Designing a minibinder against an SprT-like domain

The binder covers a mostly polar surface of loops, short strands and helices on an SprT-like domain-containing protein from the Cyanobacteriota/Melainabacteria group. All structures here are computed, and every effect on binding is a judgement drawn from a modelled interface, with nothing measured.

Target sequence: MLVKDAEKLAWQLLKEHKLKDWTYQTNTRKRTLGLCFSQYKRIELSIYFIEHNSPAVVRETLLHEIAHALVGSDQGHNAVWMEMAEKLGVTPRRKSAAAVMPPGPWQATCRGCNRLFSKHRKPKYISGNSCAMCGPKIGRLFYVRIESDSAVPKGAAAMQRQTNTK

Starting binder, 89 residues: MSESESFEEEREKYLDKVEDEIPDDVDALDLGDSTLKQIKLVKKYIQNGQDSSLEAVHKKLIELGYVEDDEEDKEEAKKILKIVKALLQ

Each design makes its changes to the binder's parent sequence, the best found up to that point.

Q: What do Glu19Arg and Leu29Gln do?

A: They are predicted to diminish binding sharply, and the parent stays. Glu19, in the binder's first helix, forms a salt bridge with target Arg29, while the loop backbone at Leu29 hydrogen-bonds to target Arg31, Thr32 and Leu33. The variant cannot be placed reliably, but putting a positive charge among arginines plausibly causes repulsion.

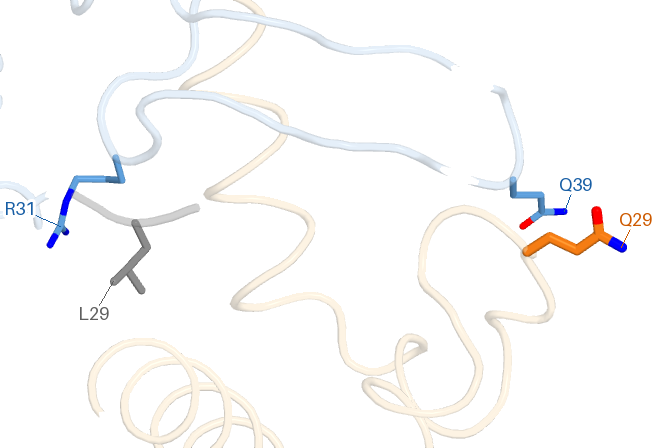
Leu29Gln, laid onto the parent's pose near target Arg31 and Gln39, with the old side chain gray, the new one orange and target residues blue. These views use one predicted model apiece and draw its polar contacts as dashes; the description keeps to bonds found in a majority of the models.

Q: How about Lys37Leu with Tyr66Ile?

A: Predicted binding is about the same, so neither is kept. Leucine in the second helix gives up lysine's hydrogen bond to target Ser73 and salt bridge to Asp74. Ile66 stops packing against Asp74 but retains the loop's backbone bonds to target His77 and Asn78, which may matter more.

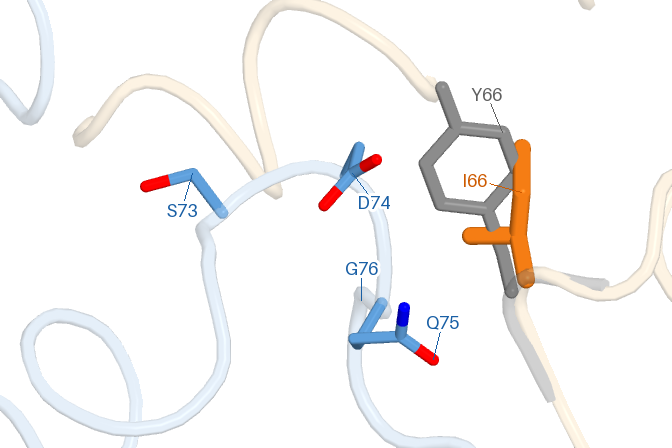
Tyr66Ile beside target Ser73, Asp74, Gln75 and Gly76.

Q: What follows from Leu29Met and Leu31Phe?

A: This design is predicted to bind better and becomes the parent. Met29 preserves the backbone pairing with target Arg31 and Leu33. Phe31 still rests on target Thr32, trading a hydrogen bond to it for backbone pairing with Gly34. The loop may sit better along the target's strand, though neither change can be credited alone.

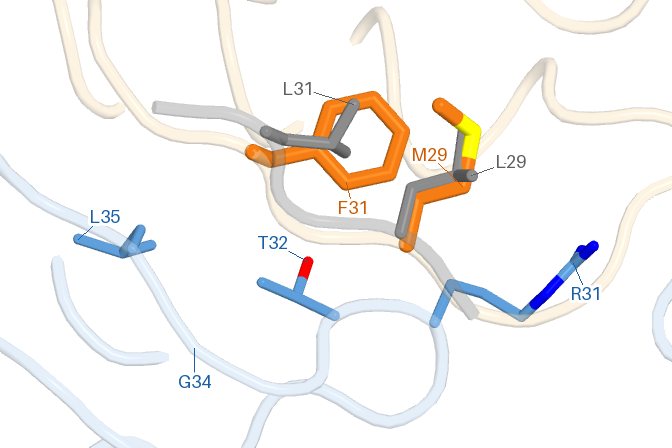
Leu29Met and Leu31Phe with target Arg31, Thr32, Gly34 and Leu35.

Q: Do Tyr66Phe and Val67Leu make a difference?

A: The predicted effect is neutral, leaving the parent in place. Phe66 keeps tyrosine's packing on target Asp74 and its backbone bonds, suggesting the hydroxyl is dispensable here. Leu67, like valine, only grazes target Asn78.

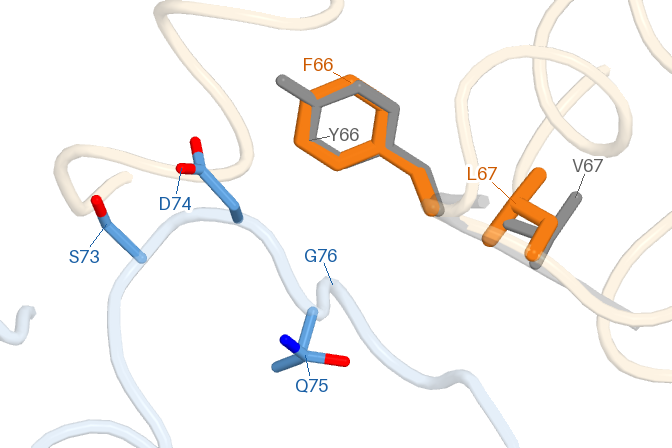
Tyr66Phe and Val67Leu near target Ser73, Asp74, Gln75 and Gly76.

Q: What happens with Lys13Ala and Ala28Phe?

A: The pair is predicted to diminish binding and is dropped. Position 13 has no lasting target contact either way. Phe28 adds target Met101 to alanine's contacts with Arg31 and Leu33, but neighbouring binder Met29 loses its backbone pairing. The bulky ring may push the loop out of line.

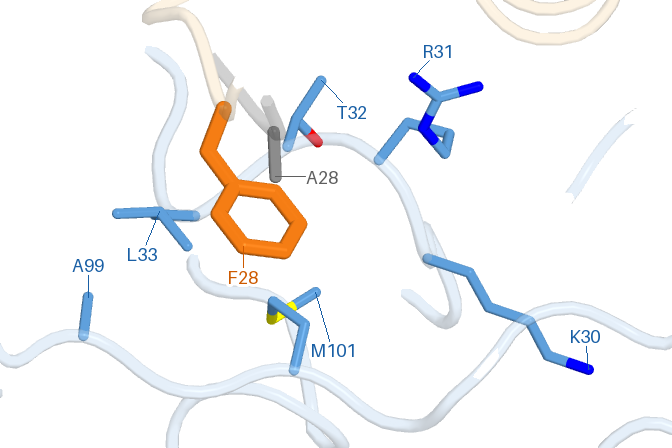
Ala28Phe among target Arg31, Leu33 and Met101.

Q: And Asp30His with Phe31Leu?

A: The predicted effect is positive, and both enter the parent. Asp30 hydrogen-bonds to target His68 but lies near the like-charged Glu65. Histidine instead hydrogen-bonds to Glu65 and packs against target Leu33 and His64. The restored Leu31 makes only light contact and loses the Gly34 pairing, so relief of repulsion at position 30 is the likelier explanation.

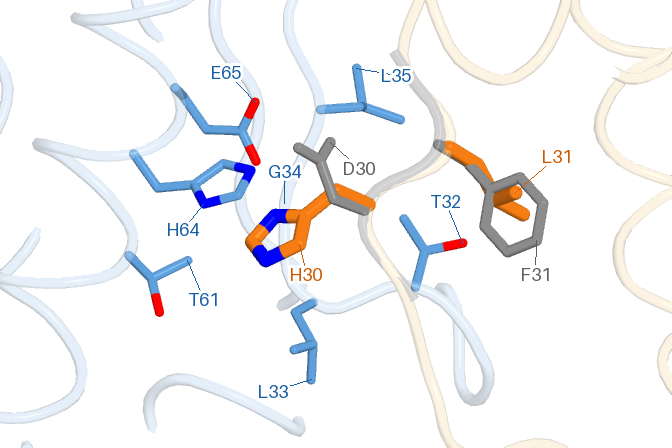
Asp30His and Phe31Leu with target Thr32, Leu33, His64 and Glu65.

Q: Where do Glu5Leu and Glu72Ala lead?

A: Predicted binding hardly moves, and the parent stands. Neither residue at position 5 holds a target contact. In the fourth helix, Ala72 packs against target Arg93, which glutamate only brushes, apparently too little to matter.

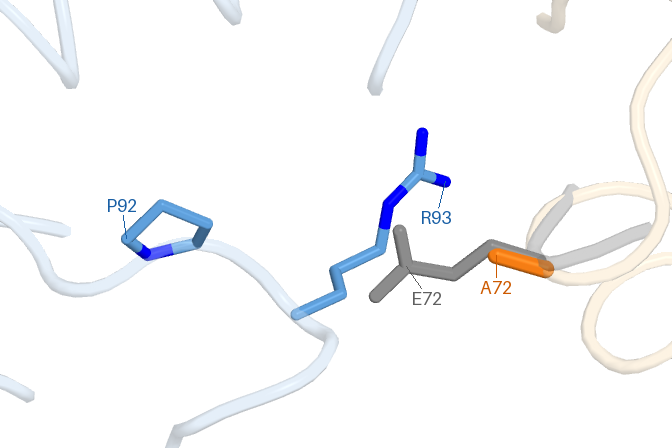
Glu72Ala near target Pro92 and Arg93.

Q: What comes of Glu19Ala and Glu76Pro?

A: The design is predicted to bind worse and is set aside. Alanine forfeits Glu19's salt bridge to target Arg29 and hydrogen bonds to Arg31 and Thr32, a plausible cause. Position 76 scarcely meets the target before or after, but proline could also disturb its helix.

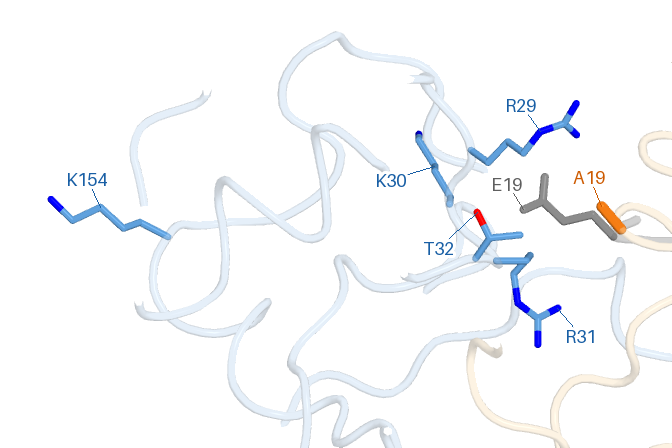
Glu19Ala facing target Arg29, Arg31 and Thr32.

Q: How do Leu31Ala and Tyr66Phe fare?

A: Their predicted effect is strongly negative, so the parent remains. Phe66 again preserves tyrosine's contacts, while Ala31 gains packing on target Thr32 and pairing with Gly34. Those contacts do not explain the drop. Since Phe66 was tolerated earlier, suspicion falls on alanine, perhaps too small to support the loop; binder His30 does lose its packing on target Leu33.

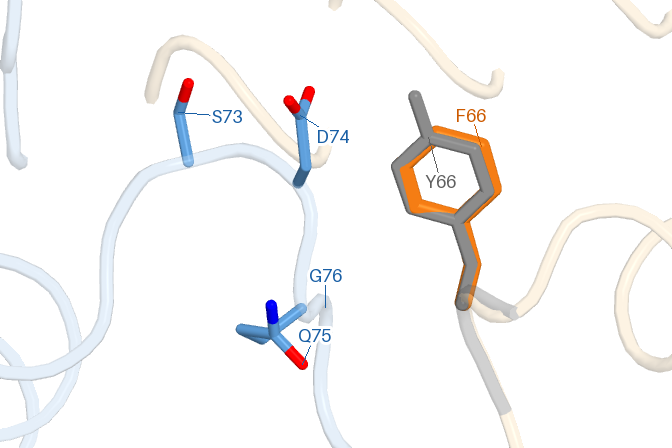
Tyr66Phe alongside target Ser73, Asp74, Gln75 and Gly76.

Q: What about Asp24Glu and Met29Trp?

A: This design is predicted to bind far worse and goes no further. Glu24 keeps aspartate's loop contacts with target Lys119, His120 and Arg121, and Trp29 keeps the backbone pairing. Binder Ala28 stops packing on target Arg31, hinting at crowding, but the contacts leave so large a loss unexplained.

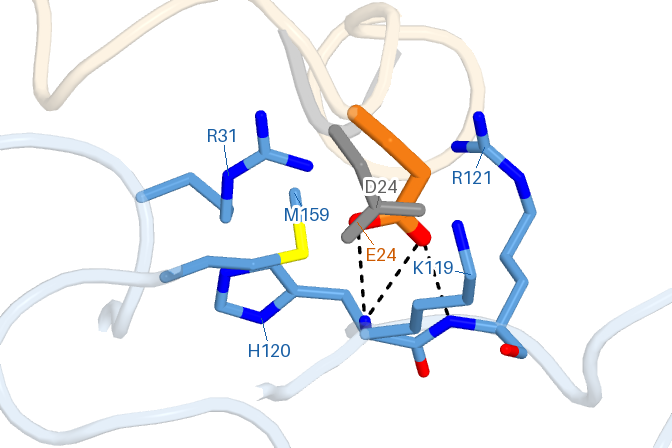
Asp24Glu near target Lys119, His120 and Arg121.

Q: What is the effect of Asp33Tyr and Glu68Ile?

A: They are predicted to diminish binding greatly, and neither is retained. Asp33, in the second helix, pairs with target Cys36, packs on Phe37 and hydrogen-bonds to the backbone of Ser38 and Gln39. Tyrosine loses this network, probably because its ring cannot fit where the small carboxylate does. Ile68 also lacks glutamate's hydrogen bond to target Ala79 and its packing on Met82.

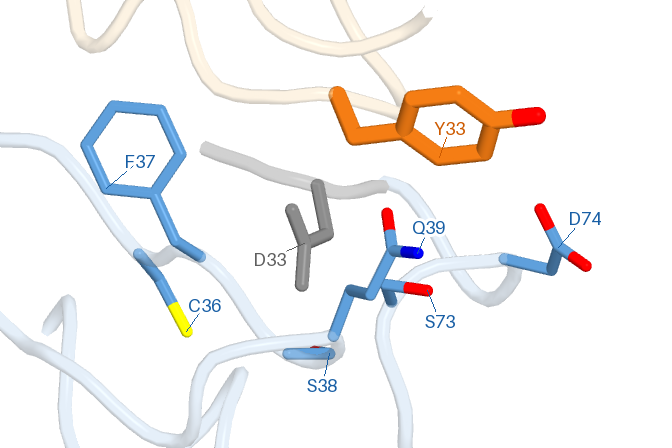
Asp33Tyr with target Cys36, Phe37, Ser38 and Gln39.

Q: How does Glu21Pro with Ala86Ser turn out?

A: Predicted binding is much worse, so the parent is unchanged. Proline removes Glu21's salt bridge to target Arg121 and may distort the end of the first helix. Position 86 only skims Arg121 as either residue, making it the less likely cause.

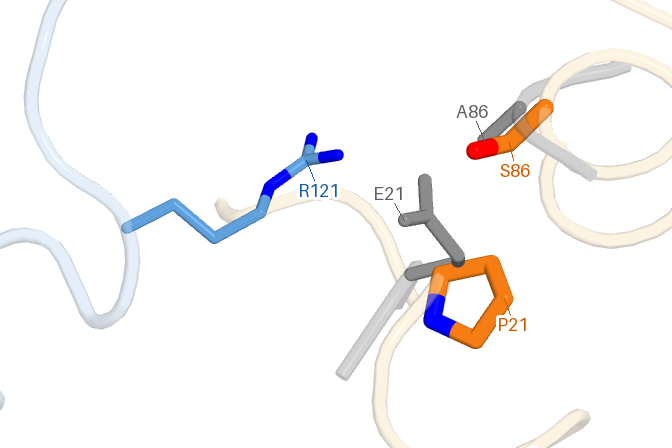
Glu21Pro and Ala86Ser around target Arg121.

Q: What do Val67Leu and Glu72Met bring?

A: They are predicted to boost binding and are carried forward. Leu67, like valine, stays at the fringe near target Asn78. Met72 turns glutamate's glancing contact into packing against target Arg93 and Arg94. Leu67 appeared earlier without benefit, which points toward methionine, whose flexible chain may lie along the arginines' hydrocarbon stems farther than alanine can.

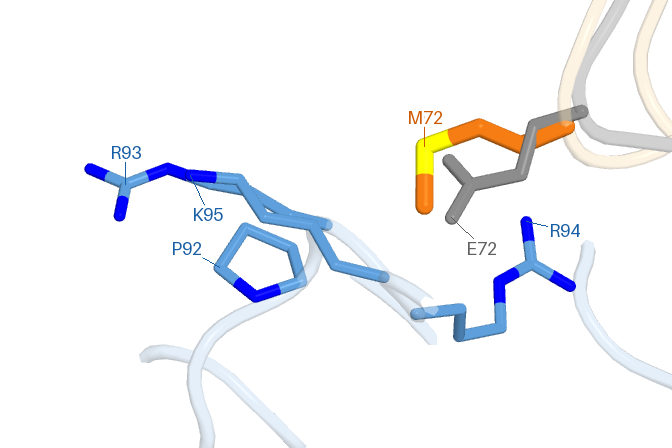
Glu72Met beside target Pro92, Arg93, Arg94 and Lys95.

Q: What results from Leu31Phe and Tyr66Ser?

A: The predicted effect is negative, and the parent holds. Phe31 regains its contacts with target Thr32 and Gly34. Ser66 keeps the backbone bonds but loses tyrosine's packing on target Asp74 and Gly76, while binder Ser34 and Lys37 lose hydrogen bonds to that same loop. Since isoleucine and phenylalanine were each tolerated once, position 66 may need nonpolar bulk.

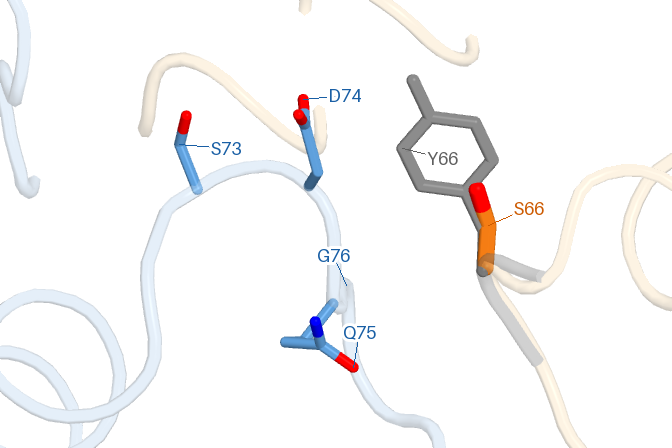
Tyr66Ser next to target Ser73, Asp74, Gln75 and Gly76.

Q: And Glu21Asp with Leu67Thr?

A: The design is predicted to bind worse and is not adopted. Asp21 keeps the charge but seems too short for the salt bridge to target Arg121. Thr67, like leucine, hardly meets the target, although binder Tyr66 next door loses its packing on target Gly76.

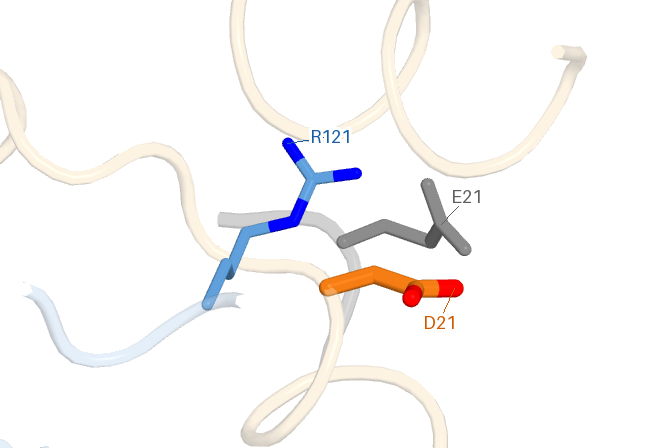
Glu21Asp opposite target Arg121.

The best design overall carries Leu29Met, Asp30His, Val67Leu and Glu72Met, and is predicted to bind far better than the start.

Final sequence: MSESESFEEEREKYLDKVEDEIPDDVDAMHLGDSTLKQIKLVKKYIQNGQDSSLEAVHKKLIELGYLEDDEMDKEEAKKILKIVKALLQ

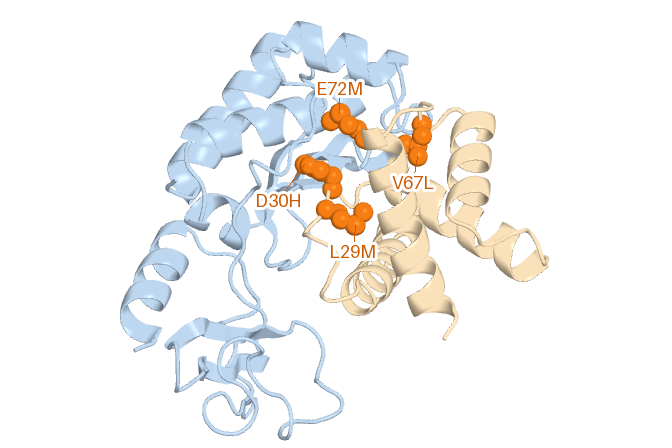
The final complex, with the target pale blue, the binder pale orange and side chains that differ from the start as orange spheres.

Because changes came in pairs, lessons about single positions remain inferences. The predictions favor glutamates at binder positions 19 and 21, reaching target Arg29 and Arg121, and aspartate at 33 against the target backbone at Ser38 and Gln39. They favor a binder loop that pairs with target Arg31 and Leu33, with a small residue at 28, methionine at 29 and leucine or phenylalanine at 31. Histidine at 30 suits target Glu65, a sizeable side chain at 66 suits the loop around target Asp74, and methionine at 72 suits target Arg93 and Arg94.

They disfavor reversing or removing the charge at binder position 19, shortening the acid at 21, large rings at 28, 29 or 33, very small residues at 31 or 66, and proline in the helices.